Mutations in a minibinder against a Knr4/Smi1-like protein

The target is a Knr4/Smi1-like domain-containing protein from Flavobacteriaceae. The site is made mostly of loops, and it combines exposed hydrophobic side chains with several asparagines and a very acidic C-terminal tail.

Target sequence: MENTFVNLAKPISIKEIEEIENYIGGELPQDFKNHYLKFNGGFPINDRYYMENYDTYTSVNGFIPMKYHYDNNENWTLEETYNHFNKQGFLPSHLIAFASDYGGNKFCIDLNSENIFLVYMDLGNPIENSNAIRKISDNFKSFLDNLEEEDDDDDDV

The starting design is a helical minibinder of 91 residues: SDQKRGLKRRLRYIVQAYIAGKRKYIKHNLLDFFNYAINDSGGEPPEEVAEEQLELLRKMLKKAIEEGKLTKEEAEEVLKIAEEAAEKAKQ

Modelled complex:
């Protein structure tokens, strides 16, 4: 079933994405930009990702919007996230956070390789601990294509 | 529906993260959750959606207290934050 995203921030234009690229000092992959042109931020309906190399699942809470905040939310934008993490020395400059799980771990796109990483922010500074930086996909399109429906458990509260 | 069950699992993830010690994210997670739940394309009135999810949260917190995973004070704090997040999301 094709995925979709709800609760989006204000739509962003290609010119505004280019401003973000200038701000972060790097070019975003085309499939990543194509996605944001359709869905600026938002929350995927199919939100589970199987991390094959670790034989476990993670769940995407939401994507980080560019430029515009969500209505009635105290979220950071993508470039604000870059300022708070990358510019402060908590993420390598080439790893751009674009989503989070429920524990504050960051899904990042690597501007150098286009690979997707899940970065654990509570295992010490990721720049100093490479075990906190875990590759989960070869590229953004593959990451999106492998988001799954969550198995529900109706028996629990 | 399946969308409502998706809301239950997301709320469970938020509570589980809080229990596991990821407590500084609770306000962000709950605000994202209520915005997601209210702006879901299901068409239900925001007040009814918010109250339904707050009631489910109360049940989850009560179970967590009974299992010794949260104190009553911690659960009351989470509920207060959730009520504030729900009110903000209805705006």
């Amino acid at each position: 079933m094709e995925n979709t995203f709800v609760n989006l921030a204000k739509p962003i234009s290609i010119k505004e994405i280019e401003e973000i690229e200038n701000y972060i000092g790097g070019e975003l992959p085309q499939d990543f930009k194509n996605h944001y042109l359709k869905f600026n931020g938002g929350f995927p309906i199919n939100d589970r990702y199987y991390m094959e190399n670790y034989d476990t699942y993670t769940s995407v809470n939401g994507f980080i919007p560019m430029k515009y905040h969500y209505d009635n939310n105290e979220n950071w934008t993508l470039e604000e996230t870059y300022n708070h993490f990358n510019k402060q020395g908590f993420l390598p400059s080439h790893l751009i956070a674009f989503a989070s799980d429920y524990g504050g771990n960051k899904f990042c796109i690597d501007l150098n390789s286009e690979n997707i990483f899940l970065v654990y922010m509570d295992l010490g500074n990721p720049i100093e601990n490479s075990n906190a930086i875990r590759k989960i996909s070869d590229n953004f399109k593959s990451f999106l294509d492998n988001l799954e429906e969550e198995d529900d458990d109706d028996d629990d509260v | 529906s399946d969308q409502k069950r998706g809301l239950k699992r997301r709320l469970r993830y938020i509570v589980q993260a809080y229990i596991a010690g990821k407590r500084k994210y609770i306000k962000h997670n709950l605000l994202d959750f209520f915005n997601y739940a209210i702006n879901d394309s299901g068409g239900e009135p925001p007040e009814e959606v918010a109250e339904e999810q707050l009631e489910l949260l109360r049940k989850m917190l009560k179970k967590a207290i009974e299992e010794g995973k949260l104190t009553k004070e911690e659960a009351e704090e989470v509920l207060k934050i959730a009520e504030e997040a729900a009110e903000k999301a209805k705006q």

All structures and binding outcomes here are computed predictions, and none has been checked by experiment.

At the start, binder helix 1 places R9 and R10 against target D47, and Y13, I14 and A17 against target Y102. In the following loop, K22 pairs with target D122, while helix 2 runs past target G103, N61, N73, F43 and V6. Each mutant is made from the best design so far, called the baseline, and compared with it. Residues belong to the binder unless marked as the target's.

1. R10V, in helix 1, makes predicted binding far weaker. The arginine lies against target D47, forms a salt bridge with it and hydrogen-bonds to the backbone of target P44. Valine is short and nonpolar, so it can supply neither polar interaction, which may be why the mutant has no reliable modelled placement.

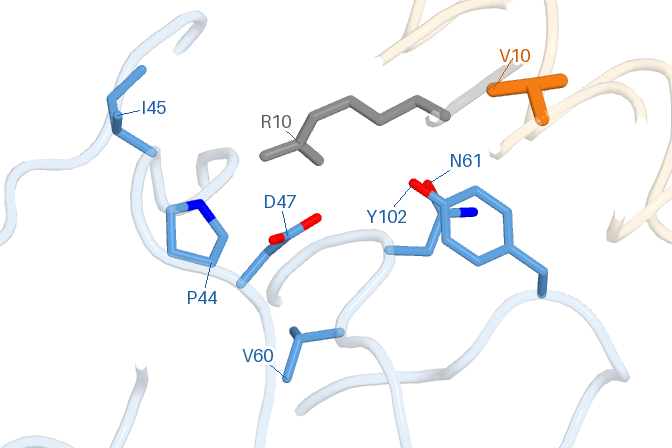
R10V overlaid on the baseline pose near target P44, D47 and Y102, with the old side chain in gray, the new one in orange and target residues in blue. Each close-up shows one of several predicted models, with close polar atoms joined by dashes; the text goes by what most predictions agree on, which may be fewer bonds.

2. With D2K, at the start of helix 1, predicted affinity is much higher. Neither side chain holds a steady contact with the target. Elsewhere, K8 gains a hydrogen bond to the backbone of target D154, N29 settles against target Y102, and L31 moves from target N73 to E74. Swapping a negative charge for a positive one plausibly suits so acidic a partner, even at a distance. D2K joins the baseline.

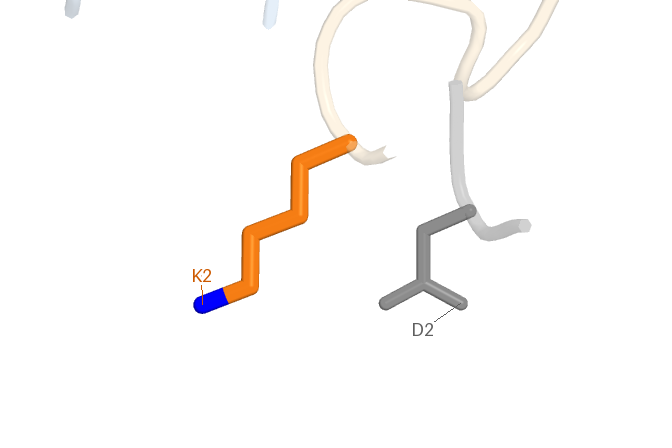
D2K, with the old binder overlaid on the new pose and no target residue near enough to draw.

3. Q91S, at the C-terminus, leaves predicted binding about the same. Both side chains only graze target N72, and an added hydrogen bond from K8 to the backbone of target D155 brings no clear benefit. The baseline keeps Q91.

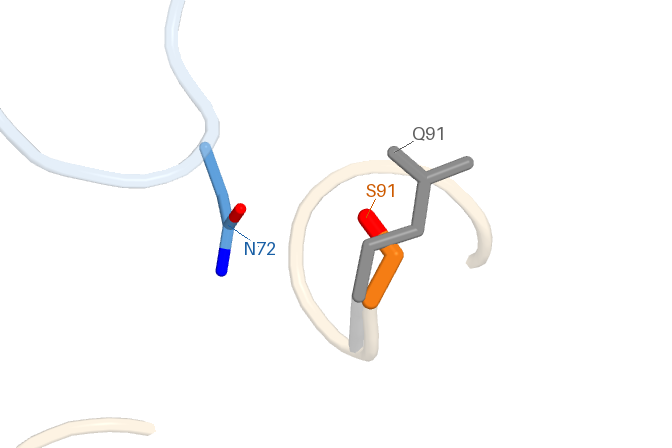
Q91S beside target N72.

4. R10V, now on the D2K background, scores far below the baseline. Valine again removes the group that binds target P44 and D47, and the complex cannot be modelled with confidence. The extra positive charge at position 2 evidently does not compensate.

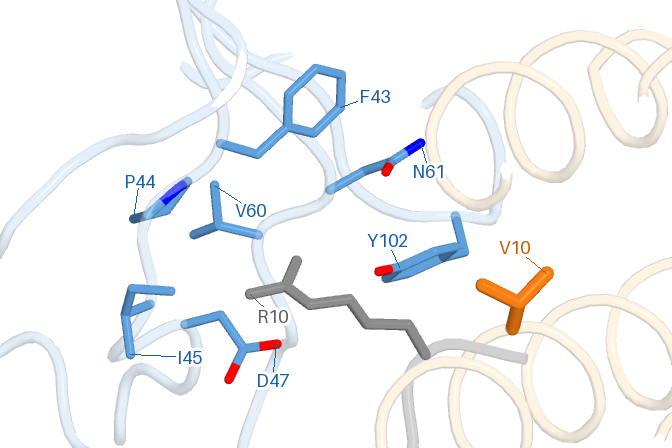
R10V overlaid on the baseline pose near target F43, P44 and D47.

5. R10K is expected to reduce affinity. Lysine keeps the hydrogen bond to the target P44 backbone and the salt bridge with target D47, but no longer rests against that aspartate. K88 also loses contact with target N72 and N73, while N35 gains packing against target N72. Charge seems to do only part of the job at position 10, with arginine's broad, flat guanidinium group probably fitting better. R10 stays.

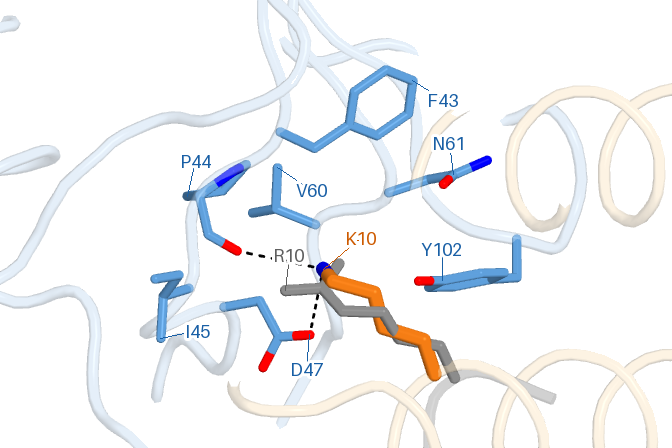
R10K among target P44, D47, N61 and Y102.

6. A89G, in helix 4, makes the modelled interface deteriorate sharply. Alanine only brushes target N72, and glycine has no lasting contact. K88 comes away from target N73, and helix 1 contacts rearrange, with some gains. Since so little is lost directly, a likelier cause is that flexible glycine loosens the end of the helix.

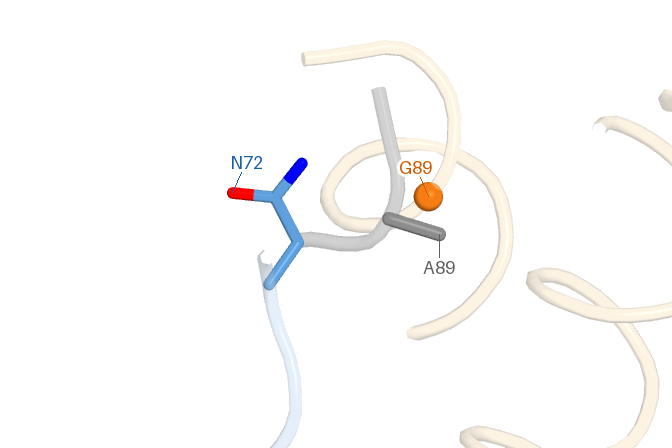
A89G beside target N72.

7. For K22R, in the loop after helix 1, predicted affinity is far lower. Lysine lies against target G103 and forms a salt bridge with target D122, whereas the mutant has no dependable pose. The charge is unchanged, so the bulkier end of arginine may fit poorly here.

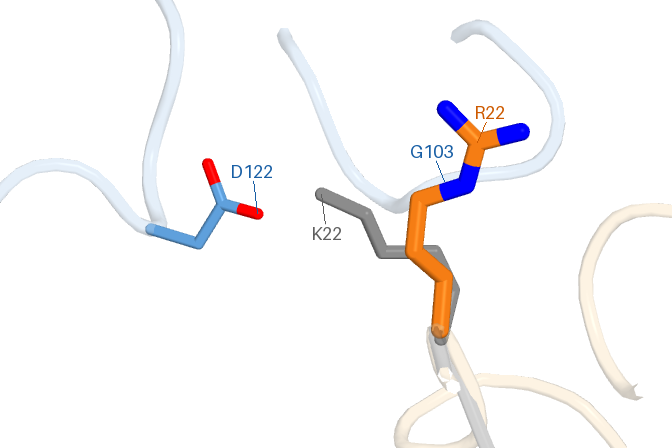
K22R overlaid on the baseline pose near target G103 and D122.

8. R9M, Y13F and D32N together score far below the baseline. Before the change, R9 forms salt bridges with target D47 and E150, Y13 hydrogen-bonds to target E150 while resting on target S59 and Y102, and D32 meets target F43 and N73. The mutations remove two charges and the tyrosine hydroxyl, and no convincing complex results. Losing partners for the target's acids is a reasonable explanation, but the individual effects cannot be separated.

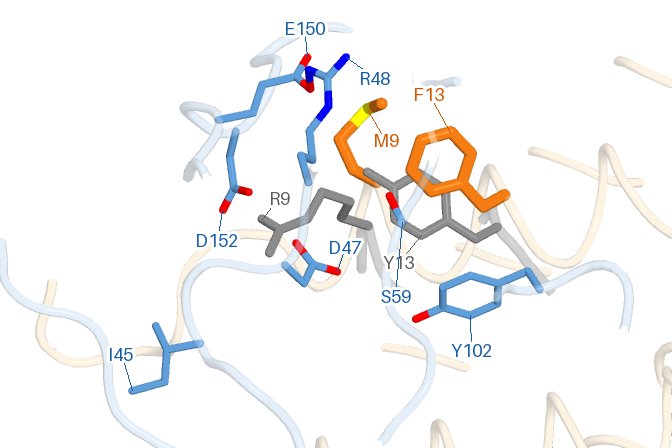
Y13F and R9M near target D47, S59, Y102 and E150.

9. Predicted binding is much weaker with A89R. Arginine finds no steady partner to replace alanine's light touch on target N72. Although R9 and R10 gain contacts, K27 loses its salt bridge with target E74, and D32 and N35 lose hydrogen bonds to target N73 and N72. Taken with A89G, this suggests that position 89 needs a small, helix-favoring residue, and that added positive charge does not help everywhere.

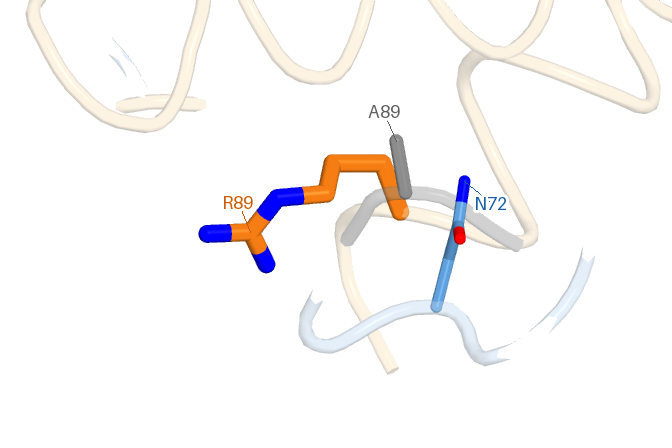
A89R beside target N72.

10. Combining R5E, R10G and L31Q is expected to reduce affinity greatly. In the baseline, R5 has no stable contact, R10 holds target P44 and D47, and L31 leans on target E74. The mutant cannot be placed reliably. The earlier results make the loss of R10 a suspect, though a new acid near the target's acidic tail or the loss of leucine could also contribute.

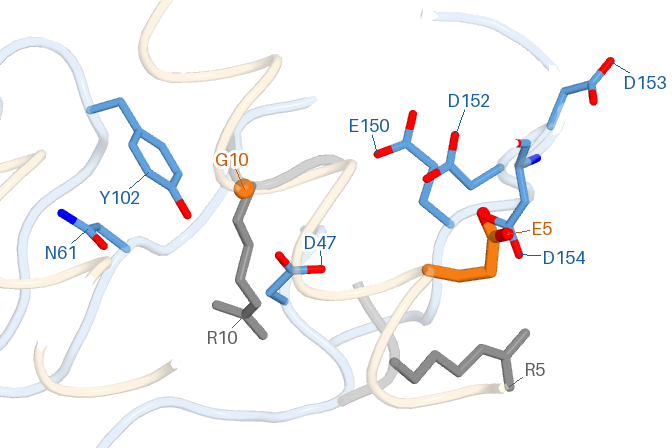
R10G and R5E overlaid on the baseline pose near target D47, Y102, D152 and D154.

11. R10G alone scores far below the baseline. No side chain remains to reach target P44 or D47, and the pose is again uncertain. This mutation is therefore enough to cause a drop like that of the previous mutant, although that does not show R5E and L31Q to be harmless.

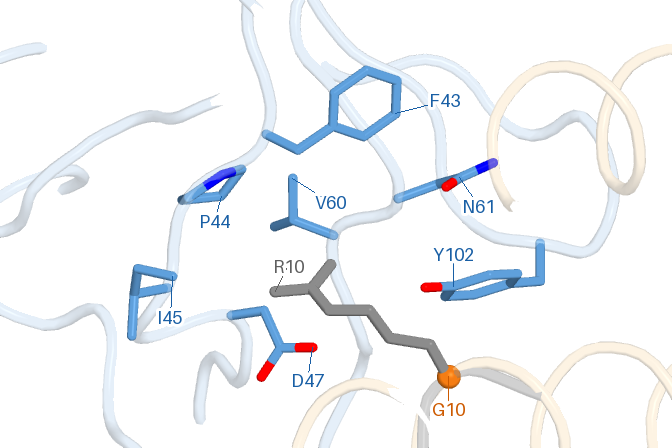
R10G overlaid on the baseline pose near target P44, D47 and N61.

12. With R12L, in helix 1, the modelled interface deteriorates severely. Arginine only skims target D153, D156 and V157, and leucine makes no persistent contact. The binder shifts, K8 loses its hydrogen bond to the target D154 backbone, and M60 leaves target V157. R12 may help hold the acidic tail nearby through electrostatic attraction, which needs no tight contact.

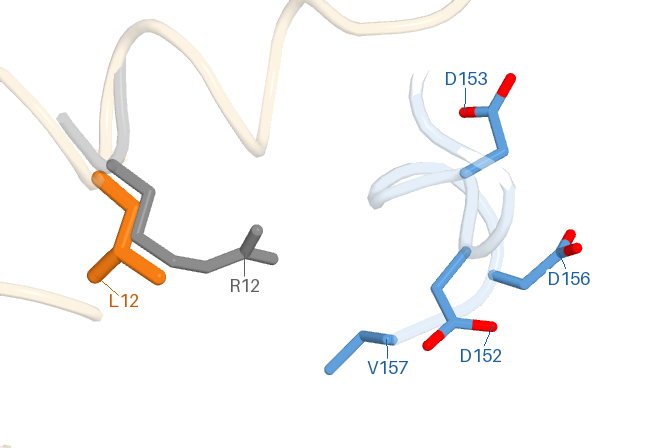
R12L near target D152, D153, D156 and V157.

13. K88T, in helix 4, leaves predicted affinity essentially unchanged. Lysine lies along target N72, N73 and E74, while the shorter threonine hardly reaches target N72. New hydrogen bonds from R9 and D40 to the backbones of target I45 and N7 may offset the loss, or the lysine contacts may be worth little. The baseline keeps K88.

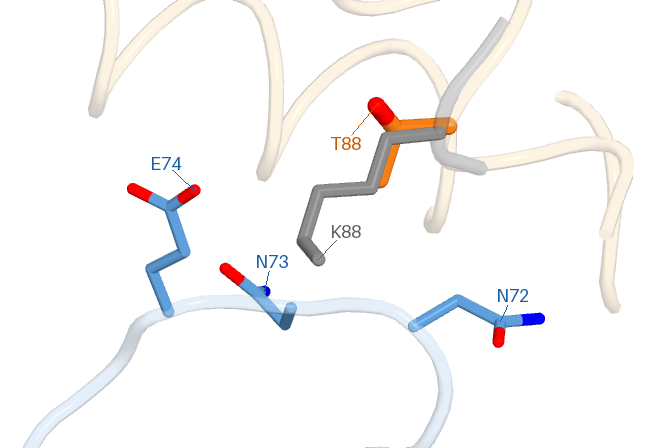
K88T beside target N72, N73 and E74.

14. Y36I, in helix 2, is expected to enhance affinity. Tyrosine touches target V6 and F43, and isoleucine keeps only the F43 contact. Meanwhile R5 gains packing and a salt bridge with target D152, K8 bonds to the target D155 backbone, and R10 loses its hold on target D47. A compact hydrophobic side chain may sit more comfortably against the phenylalanine, but these mixed changes do not clearly explain the gain. Y36I is carried forward with D2K.

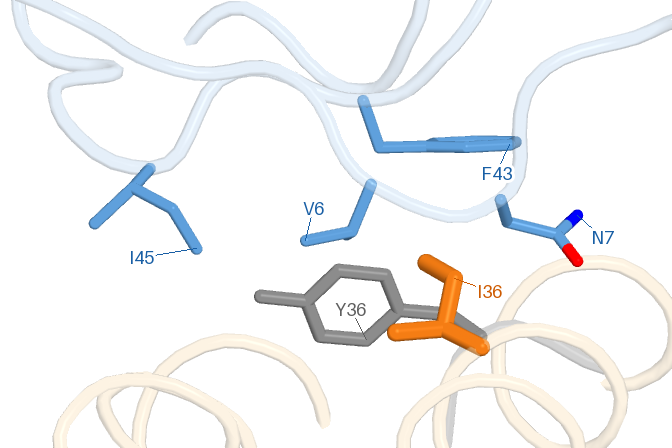
Y36I near target V6, N7, F43 and I45.

15. K59F, in helix 3, gives far weaker predicted binding. Lysine rests against target V157, the last residue of the tail, and with phenylalanine no trustworthy pose emerges. A hydrophobic ring might seem a good match for valine, but this valine follows a run of aspartates, which probably favors a flexible, positive side chain.

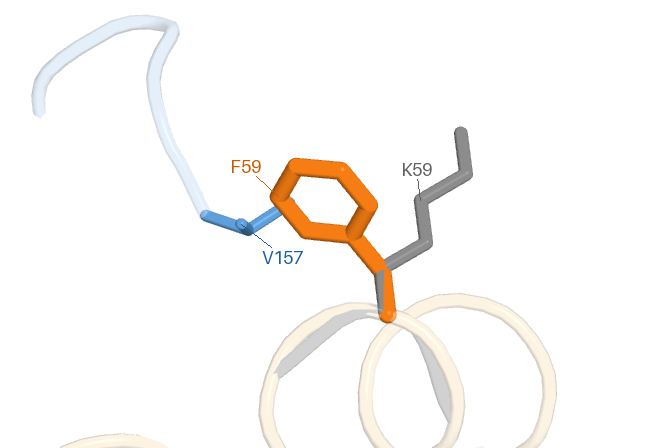
K59F overlaid on the baseline pose near target V157.

16. A89G, this time with Y36I present, lowers predicted affinity. The faint contact with target N72 disappears again. Salt bridges from R5 to target D152 and from K27 to target E74 are lost, while gains include one from K88 to target E74. The penalty is smaller than before, but still fits the idea that alanine steadies helix 4.

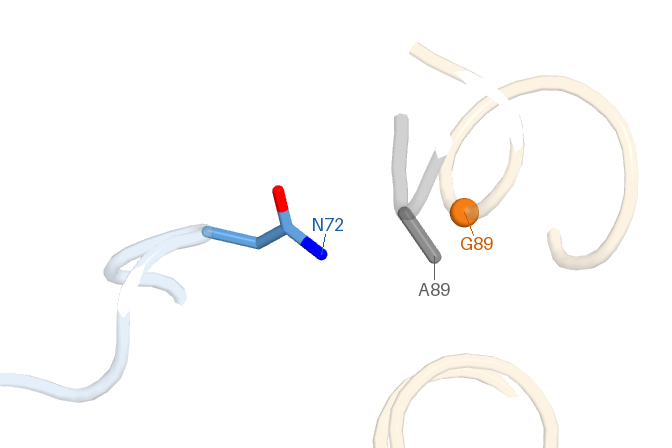
A89G next to target N72.

17. The combination of R5K, R10K and D32N scores below the baseline. Position 5 trades its salt bridge with target D152 for a glancing contact with target D154. K10 pairs with target D47 but lacks arginine's hydrogen bonds to target Y102 and the backbones of target P44 and N61. N32 preserves the contacts with target F43 and N73. The lost contacts point toward the arginine replacements, though this mutant isolates neither.

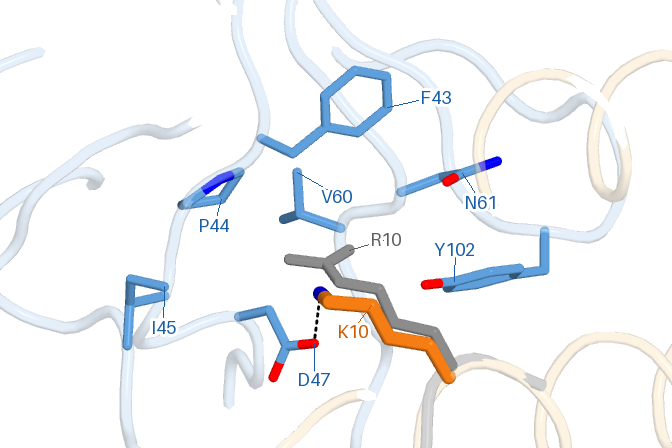
R10K near target P44, D47, N61 and Y102.

18. With Q3I and G6A in helix 1 and D40N in helix 2, the modelled interface improves. Q3 and G6 have no steady contacts, whereas I3 and A6 both press against target I45. N40 keeps the contact with target V6 and adds a hydrogen bond to target N7, as N39 loses its own. Elsewhere, R10 gains a hydrogen bond to target N61, H28 and L31 meet target N75 and N73, and K27 and L31 leave target E74. Covering a hydrophobic residue, replacing a helical glycine and removing a negative charge could each help, so the credit belongs to the set. All three are kept.

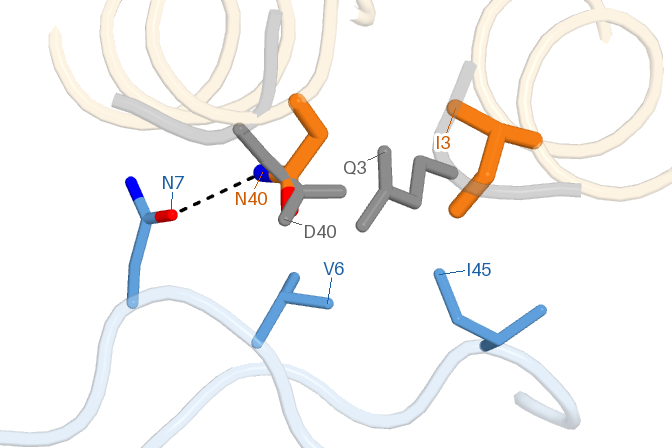
D40N and Q3I near target V6, N7 and I45.

The best design overall is mutant 18, which carries D2K, Q3I, G6A, Y36I and D40N. Its predicted binding is far stronger than that of the starting design, and its interface is modelled with confidence.

Final sequence: SKIKRALKRRLRYIVQAYIAGKRKYIKHNLLDFFNIAINNSGGEPPEEVAEEQLELLRKMLKKAIEEGKLTKEEAEEVLKIAEEAAEKAKQ

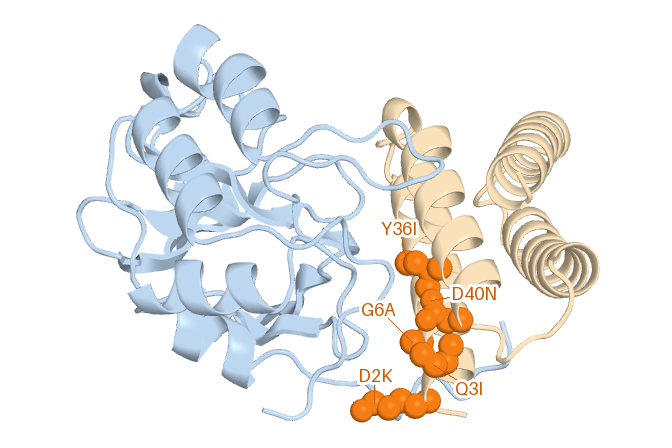
The whole final complex, with the target in pale blue, the binder in pale orange and the side chains that differ from the start as orange spheres.

For this target, the predictions favor a positively charged binder with particular side chains at particular places. The best-supported case is arginine at position 10, which in the final model links target P44, D47, N61 and Y102. Lysine is preferred at 22, opposite target D122, and at 2 and 59, while arginine is preferred at 12, near the acidic tail. R9 and Y13 also sit in the interface, though they are changed only as part of a group.

Around these charges, the predictions favor compact hydrophobic side chains: isoleucine at 36 against target F43 and, as a set, I3 and A6 against target I45 with neutral N40 beside target N7. I14, A17, Y25 and N29 cover the target's Y102 to G104 loop in the model, but are not varied here. Positions 88 and 91 tolerate the small polar replacements tried. The models argue against removing positive charge near the tail, treating lysine and arginine as interchangeable, and replacing A89 with either glycine or a residue as large as arginine.